# Designing a Binder for an Archaeal Stress Protein: Predict Each Edit

How can a small protein hold a surface that is greasy in one place and charged in the next? That is the problem at this site on the universal stress protein UspA-like protein from Halobacteria. One of the target's strands offers backbone groups that want hydrogen-bonding partners. Around it lie oily leucines and valines, several positively charged arginines and lysines, and a few acidic residues. A binder must cover the oil with oil, and meet each charge with its opposite.

Target: MYQGILVPTDGSELMDEVIERAVDLAGKYDASVHALYVANMGTIGTLDVDDRERIESRLEARGERAVEAVNDAAEGAGLETTTATRRGTPHQRITEYVEDHDDVDLVVMGTHGRTGLSHVLLGSVAENVLRHTTVPVLLVRVTE

Starting binder, an 84-residue minibinder: SIELIFITKDPEKVLDLILDMKEPVMLVLMRKTEEEAKKVSKKGIKILKENGLYVGPEEFVKDKKGDIEAFLEVYREGYLKKLQ

The predicted pose of the binder on its target:
Amino acid sequence: MYQGILVPTDGSELMDEVIERAVDLAGKYDASVHALYVANMGTIGTLDVDDRERIESRLEARGERAVEAVNDAAEGAGLETTTATRRGTPHQRITEYVEDHDDVDLVVMGTHGRTGLSHVLLGSVAENVLRHTTVPVLLVRVTE
Amino acid sequence: SIELIFITKDPEKVLDLILDMKEPVMLVLMRKTEEEAKKVSKKGIKILKENGLYVGPEEFVKDKKGDIEAFLEVYREGYLKKLQ
């Protein structure tokens, strides 16, 4: 029996299928849904101040929409939901979230993020989550 | 086209979930050592196979250090061939 499902999201269009599967599974067990967006700040630290602030604002807006999409789907299915945003390295924040939330016992995520290549089997975030997580992971891969 | 892949160290934790999904999934069983691999119960795998719900490598990843790269190479070749 599953109590909580973590759905890490990057806000990409690929997330629609991931969200659908996660909500369907949560509905079967009446599990809570945790939506997590991680703003990856590693690539913006080399930009000048004006560009950095503009990109940070866009990342925050993307994060709000991303977790809202998961939240709305879970609420529409009558499930309890929690949203969170973090800054940092995505796989590290995801692993920390699982460790910090005892009710999270399943991760449902995509195989690729916004910048992933479709011919590569796993993106780096998914691969690193698999190496460090202590709970089962369901990968949802959208292919052509 | 949607591919569903479960990755777990304990297949019995996900057995009921996979059966309830009623969709083909690839089940990947991770082990840290060869000794742990020898202790794995095959009962859950047999139930999934009998229900047509197990699509995965015939052999577990046997890397003594849990090397995920070795698994990804075997998975890529085996899984992609089955889908073609």

Every structure and every change in binding described here is computed by a model; none has been measured. The model does not settle on a placement for the starting binder, so its contacts are unknown. Every edit is made in the binder, on the running best, and is carried forward only if it takes over that place.

## 1. T8Y

T8 lies in the binder's first strand. What happens if this small, polar threonine becomes a large, aromatic tyrosine?

Predicted binding is reduced, and the starting binder remains the running best. Neither version gives a placement the model trusts, so there are no contacts to compare and the cause stays open.

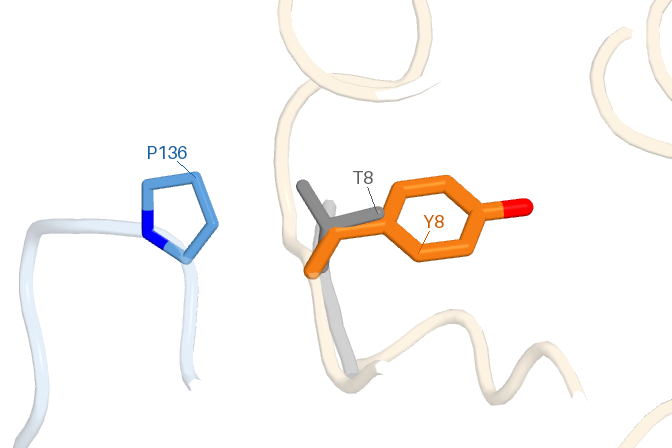
Close-up of T8Y, with the old side chain in gray, the new one in orange and the target's P136 in blue. The close-ups each come from a single predicted structure, whose polar contacts are dashed; the text follows the consensus of the predictions, so the two can differ.

## 2. L17A

L17 is in the binder's first helix. What if this leucine is cut back to alanine, leaving only a small stub?

Predicted binding is improved, and A17 is carried forward. The model now settles on a pose, in which A17 rests against the target's Y2 and its backbone hydrogen-bonds to Y29. With no trusted pose for L17, the contacts cannot show why the smaller residue does better.

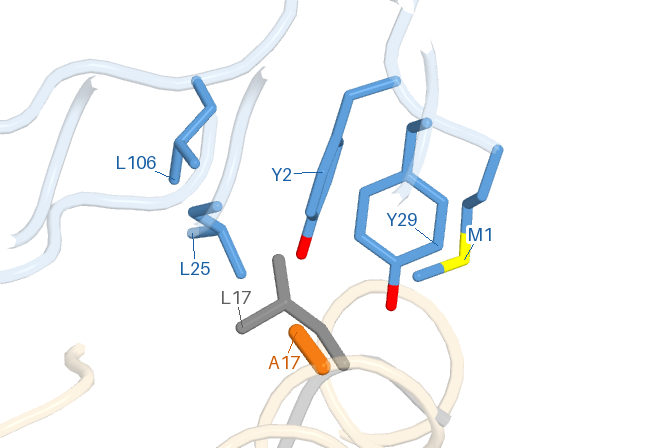
Close-up of L17A, with the target's M1, Y2, L25, Y29 and L106.

## 3. I7V

I7 sits in the first strand. Does trimming one carbon from it, to make valine, matter?

Predicted binding is essentially unchanged, so I7 stays. Isoleucine touches the target's L130 and L139, while valine keeps only L130. Both pair with V137 through their backbones. That shared pairing may be why so little changes.

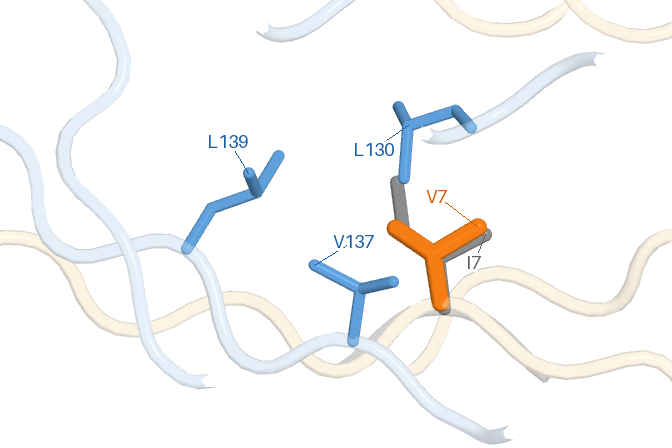
Close-up of I7V, with the target's L130, V137 and L139.

## 4. E12R

E12 is on the first helix. What if its negative charge is swapped for arginine's positive one?

The edit is strongly disfavored by the calculation, and E12 stays. Glutamate only grazes the target's M1, yet with arginine the model no longer finds a placement it trusts. So slight a contact does not explain so large a drop.

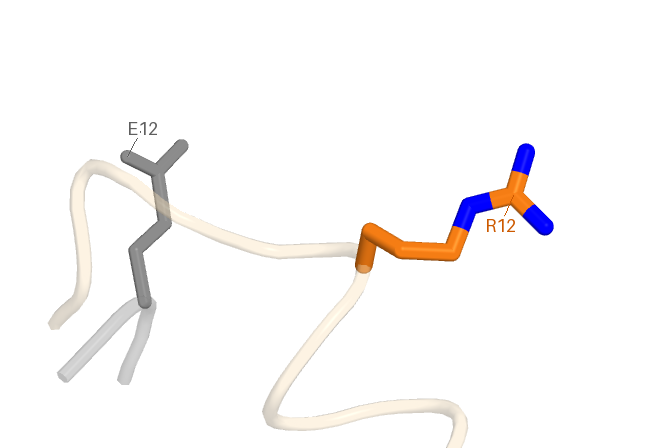
Close-up of E12R, the mutant laid onto the earlier design's pose, with no target residue close enough to be drawn.

## 5. E3D

E3 is near the start of the first strand. Aspartate carries the same charge on a side chain one carbon shorter. Is that enough?

Computed binding stays about level, and E3 is kept. Both residues pair with the target's R141 through the backbone and form a salt bridge to it. Aspartate loses only the packing against R141. Keeping the charge probably matters more here than that lost packing.

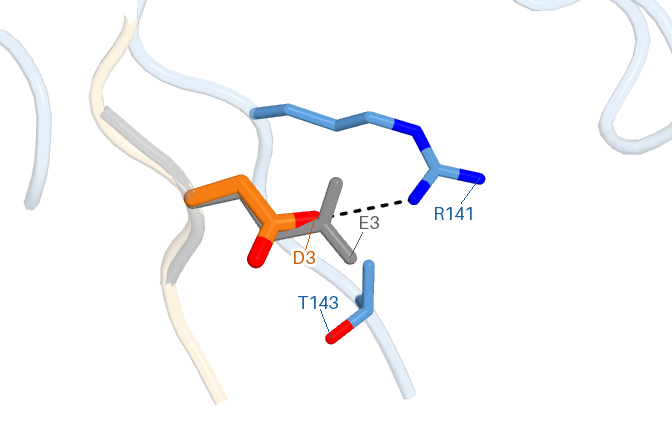
Close-up of E3D, with the target's R141 and T143.

## 6. F6Y

F6 is in the middle of the first strand. Tyrosine is nearly the same shape with a hydroxyl added. What does that small polar group do?

It is predicted to weaken binding, so F6 remains. Phenylalanine packs on the target's L138; tyrosine keeps that contact and adds L106. More contact does not help here, perhaps because a polar hydroxyl is poorly suited to leucine neighbors.

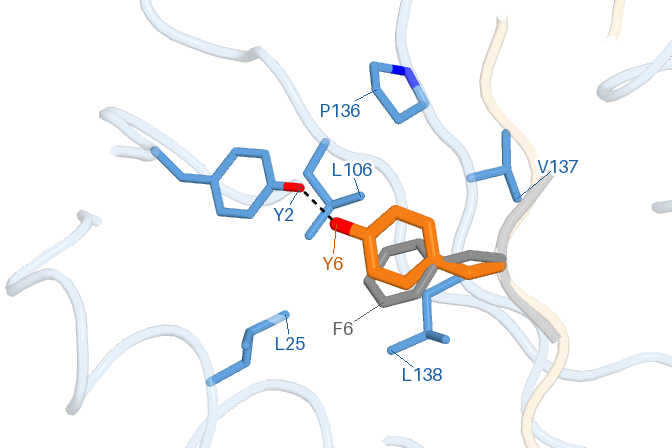
Close-up of F6Y, with the target's Y2, L25, L106, P136, V137 and L138.

## 7. I7L

Back to position 7 in the first strand. Leucine has as many carbons as isoleucine but branches farther out. Does shape count?

Predicted binding is stronger, and L7 joins A17 in the running best. Isoleucine touches the target's L130 and L139; leucine touches both, plus L122 and V137, and keeps the backbone pairing with V137. The wider greasy contact is a likely reason.

The pose also shifts. The side chains of K9 and K13 gain hydrogen bonds to the target's backbone at L130 and T134, while A17 loses its backbone bond to Y29 and Y75 its contact with L121.

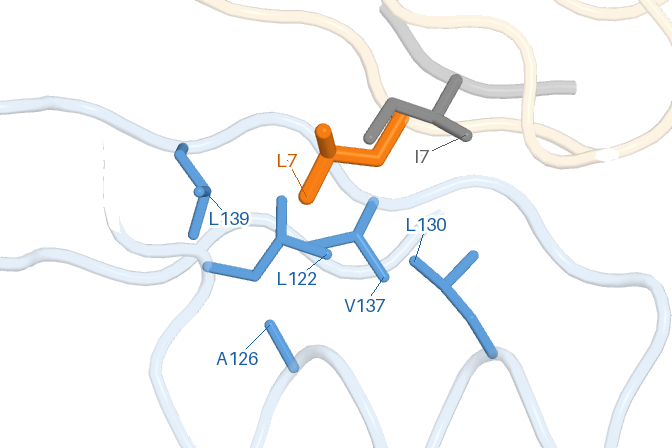
Close-up of I7L, with the target's L122, A126, L130, V137 and L139.

## 8. Y54M

Y54 is in a binder loop. What does exchanging this aromatic residue for a flexible methionine do?

Computed binding goes down, and Y54 stays. Neither residue holds a steady contact with the target, so any effect must be indirect. The pose moves: K9 and K13 lose their hydrogen bonds to the target's backbone. F6 gains L106, L72 gains L122, and A17 regains its backbone bond to Y29, but these do not make up the difference.

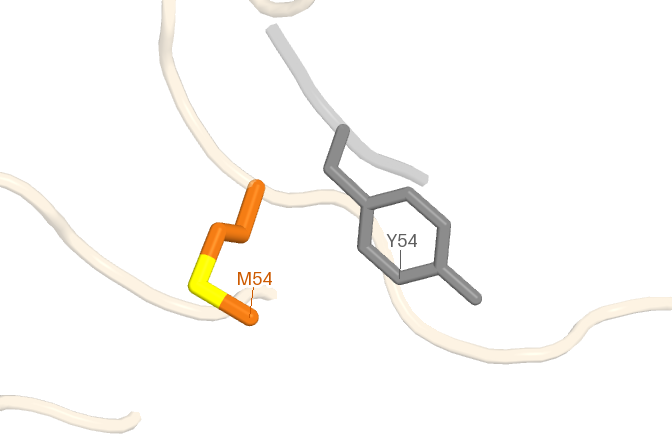
Close-up of Y54M, the old binder laid onto the new pose, with no target residue close enough to be drawn.

## 9. K81E

K81 is in the binder's third helix. What if its positive charge becomes negative?

The edit is disfavored by the calculation, so K81 is kept. Again neither side chain steadily touches the target, and again the pose shifts and the K9 and K13 hydrogen bonds disappear. New packing appears from L72 onto the target's E127 and from Y75 onto L121 and L122. The contacts do not show how position 81 causes this.

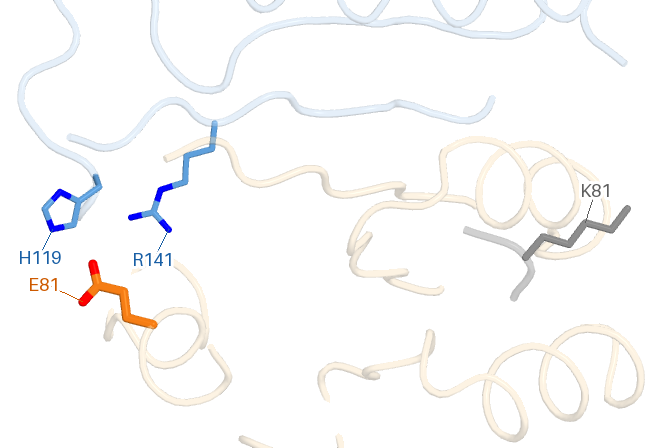
Close-up of K81E, the old binder laid onto the new pose, with the target's H119 and R141.

## 10. A17L

Position 17 in the first helix now holds alanine, and position 7 holds leucine. What if leucine returns at 17?

Predicted binding is much improved, and L17 is carried forward beside L7. Alanine reaches only the target's Y2, whereas leucine covers Y2, Y29 and L106. Elsewhere, L4 gains L138, and I5 gains L122 and L139. A larger oily side chain probably fills this patch better in the present pose. The opposite exchange was favored earlier, when position 7 was isoleucine, so the value of a residue can depend on its background.

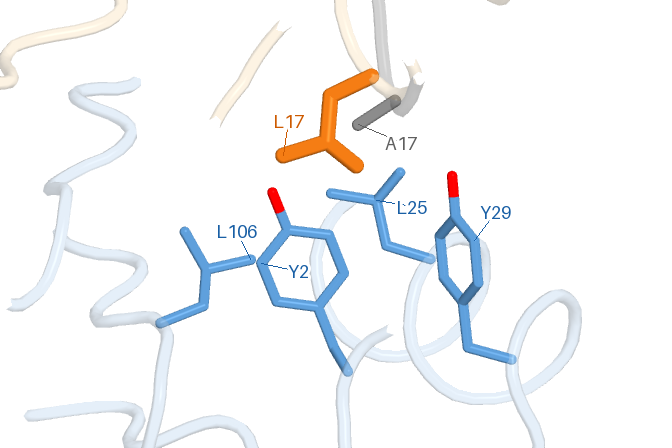
Close-up of A17L, with the target's Y2, L25, Y29 and L106.

## 11. L4E

L4 is in the first strand. The target's positively charged R21 is nearby. Would a glutamate do well here?

Predicted binding is greatly reduced, and L4 stays. Leucine packs on the target's L138 and V140 as well as on R21. With glutamate, the model loses its trusted placement. A charge set among oily side chains is a plausible culprit, even with an arginine close by.

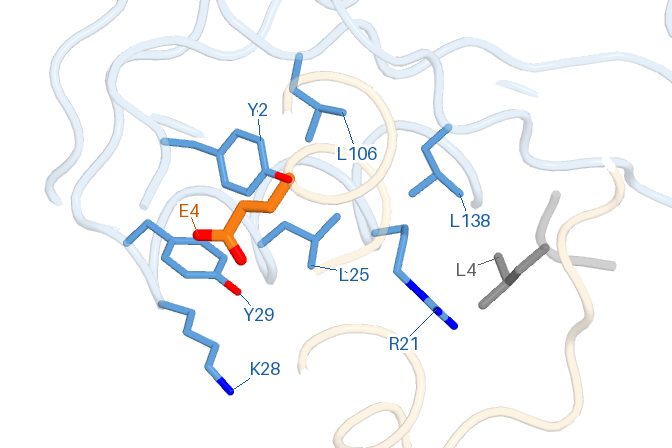
Close-up of L4E, the mutant laid onto the earlier design's pose, with the target's Y2, R21, L25, K28, Y29, L106 and L138.

## 12. E69Y

E69 is in the binder's fourth strand, near the target's E127, which is also negative. What if an uncharged tyrosine takes its place?

Predicted binding is roughly unchanged, so E69 stays. Glutamate packs on E127 despite the like charges. Tyrosine removes that clash of charge and adds contact with L122, but S1, elsewhere on the binder, loses all its hydrogen bonds with T143. The gain and the loss may cancel.

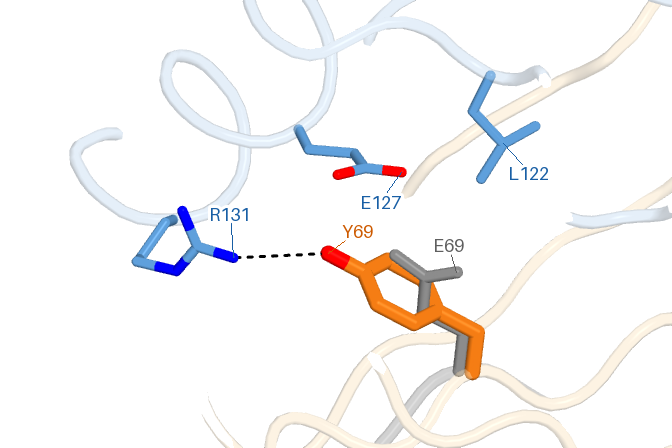
Close-up of E69Y, with the target's L122, E127 and R131.

## 13. D16P

D16 is in the first helix. What does proline, with its rigid ring, do at this position?

It is predicted to weaken binding severely, and D16 is kept. Aspartate brushes the target's M1 and Y29, and proline brushes only Y29, so direct contact was never large. Proline fits poorly within helices, which may disturb the binder itself. Farther off, E3 loses its hydrogen bond to the backbone of G116 and its packing on L117, and I5 loses L122.

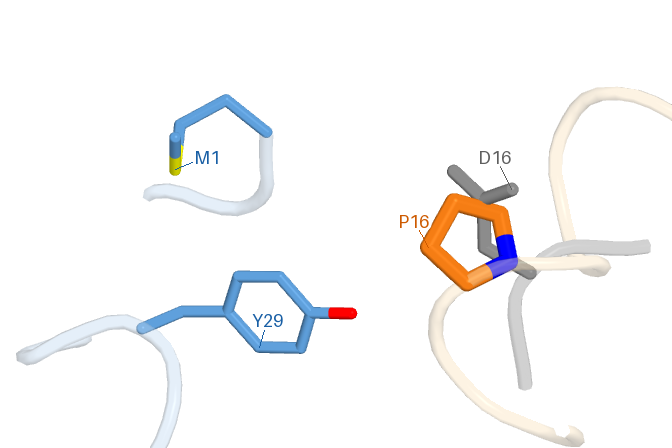
Close-up of D16P, with the target's M1 and Y29.

## 14. S1M

S1 opens the first strand. What if its small hydroxyl side chain becomes a long, oily methionine?

Computed binding drops sharply, so S1 stays. The backbone hydrogen bonds to the target's T143 survive, but the one made by serine's side chain goes, since methionine has no hydroxyl to replace it. E3 and E73 also lose their packing on L117. The missing hydrogen bond may be part of the cause.

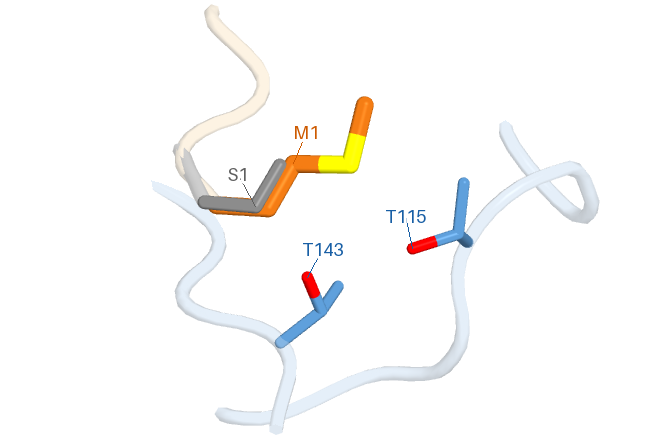
Close-up of S1M, with the target's T115 and T143.

## 15. L17I

Position 17 holds leucine again. Isoleucine is equally oily and equally large. Is it an even trade?

Predicted binding is far weaker, and L17 stays. Isoleucine keeps the target's Y2, Y29 and L106 and even adds L25. But L4 loses R21 and L138, and I5 loses L122. With size and oiliness matched, the difference in branching is the likely source of trouble.

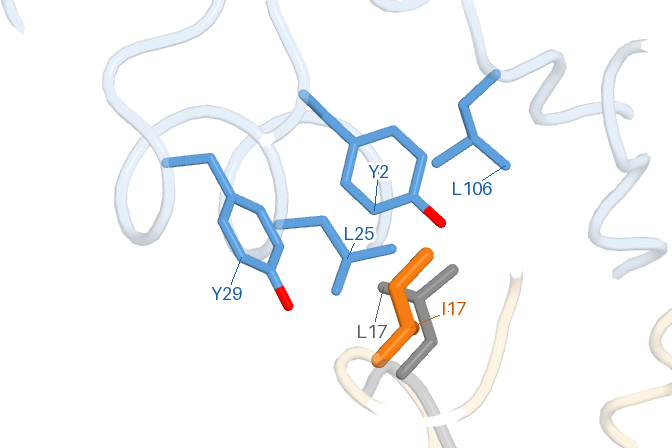
Close-up of L17I, with the target's Y2, L25, Y29 and L106.

## 16. E3D, with L7 and L17 in place

Shortening E3 to aspartate has been tried before, in an earlier background. Does the same edit behave the same way in the present one?

This time predicted binding is greatly reduced, and E3 is kept. Glutamate now does more: besides its salt bridge to the target's R141, its side chain hydrogen-bonds to the backbone of G116 and packs on G116, L117 and R141. Aspartate keeps the salt bridge and backbone pairing but loses the rest, probably because it is shorter. The pose shifts too, and S1 loses its hydrogen bonds with T143.

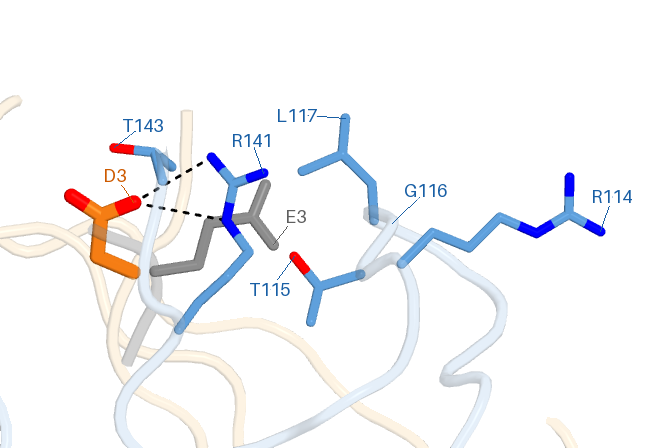
Close-up of E3D in the later background, with the target's R114, T115, G116, L117, R141 and T143.

## 17. E3F

What if position 3 gives up its charge altogether for a bulky aromatic ring?

The edit is heavily disfavored by the calculation, so E3 remains. Phenylalanine keeps the backbone pairing with the target's R141 and packs on T143, but it cannot form the salt bridge or the hydrogen bond to G116. Losing the charge beside an arginine is a reasonable explanation. S1, I5 and K9 each lose a contact as well, while the backbone of D20 gains a hydrogen bond to K28.

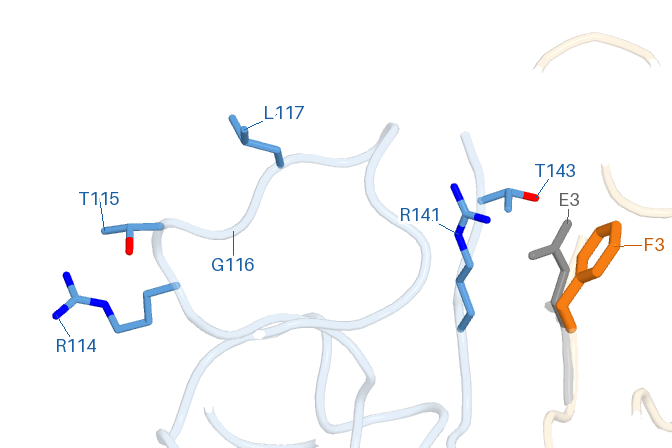
Close-up of E3F, with the target's R114, T115, G116, L117, R141 and T143.

## 18. D63Q

D63 is in the binder's third strand, between two target residues of opposite charge, R131 and E127. Would neutral glutamine be a good compromise?

Predicted binding falls by a large margin, and D63 stays. Aspartate forms a salt bridge with R131 while tolerating the nearby E127. With glutamine, the model no longer settles on a pose. The lost attraction to R131 probably outweighs any relief from E127.

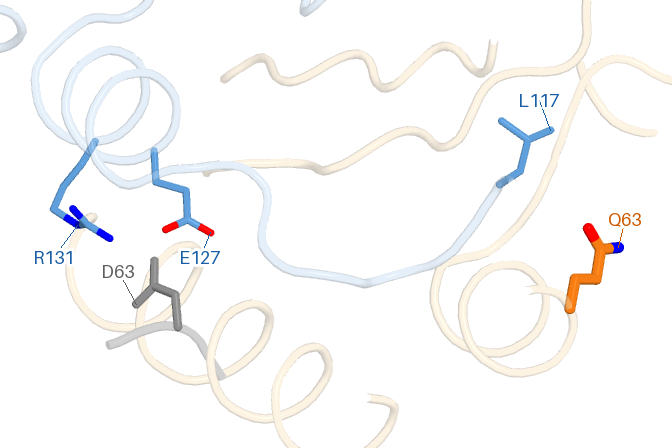
Close-up of D63Q, the mutant laid onto the earlier design's pose, with the target's L117, E127 and R131.

## 19. E3K

Position 3 once more: what if its charge is reversed, from glutamate to lysine?

Computed binding goes down steeply, and E3 is retained. Lysine finds a new salt bridge with the target's E17 and keeps the backbone pairing with R141, but the salt bridge to R141 and the contacts around G116 and L117 are gone. Placing a positive charge near R141 is likely unfavorable. I2 gains a backbone hydrogen bond to R141, while S1 loses its bonds with T143.

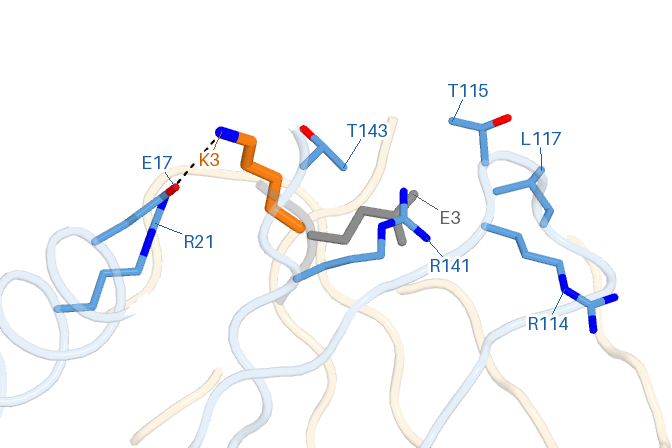
Close-up of E3K, with the target's E17, R21, R114, T115, L117, R141 and T143.

## The best design

The best design overall is the one reached with A17L, and it is predicted to bind far better than the start. Because position 17 went from leucine to alanine and back, it differs from the start by I7L alone.

Final binder: SIELIFLTKDPEKVLDLILDMKEPVMLVLMRKTEEEAKKVSKKGIKILKENGLYVGPEEFVKDKKGDIEAFLEVYREGYLKKLQ

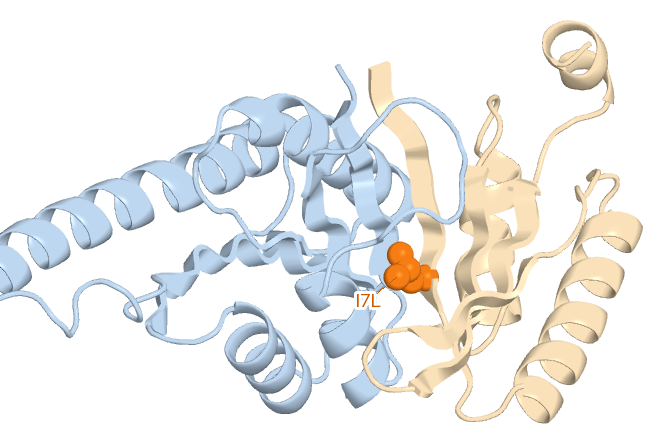
The whole final complex, with the target in pale blue, the binder in pale orange and the side chains that differ from the start as orange spheres.

## What this target wants from a binder

The predictions favor a first strand that pairs with the target's strand from V137 to T143 and alternates its jobs. Position 1 does best with a small serine that hydrogen-bonds to T143. Position 3 wants a negative charge facing R141, and in the final pose it needs glutamate's full length to reach G116. Position 4 should be oily, and position 6 aromatic without an added hydroxyl.

Position 7 favors leucine over isoleucine, covering L122, A126, L130 and V137 in the final pose. Position 17 favors leucine once L7 is present, against Y2, Y29 and L106; alanine did better only in the original background. At position 63, a negative charge to meet R131 is favored over a neutral side chain.

What should a designer avoid? The predictions speak against a charge at position 4, a lost or reversed charge at position 3, and proline at position 16 in the helix. They also warn against arginine at 12, tyrosine at 8, methionine at 54 and glutamate at 81, though the contacts do not explain these. Even residues that never touch the target can matter, and an edit is best judged again when its background changes.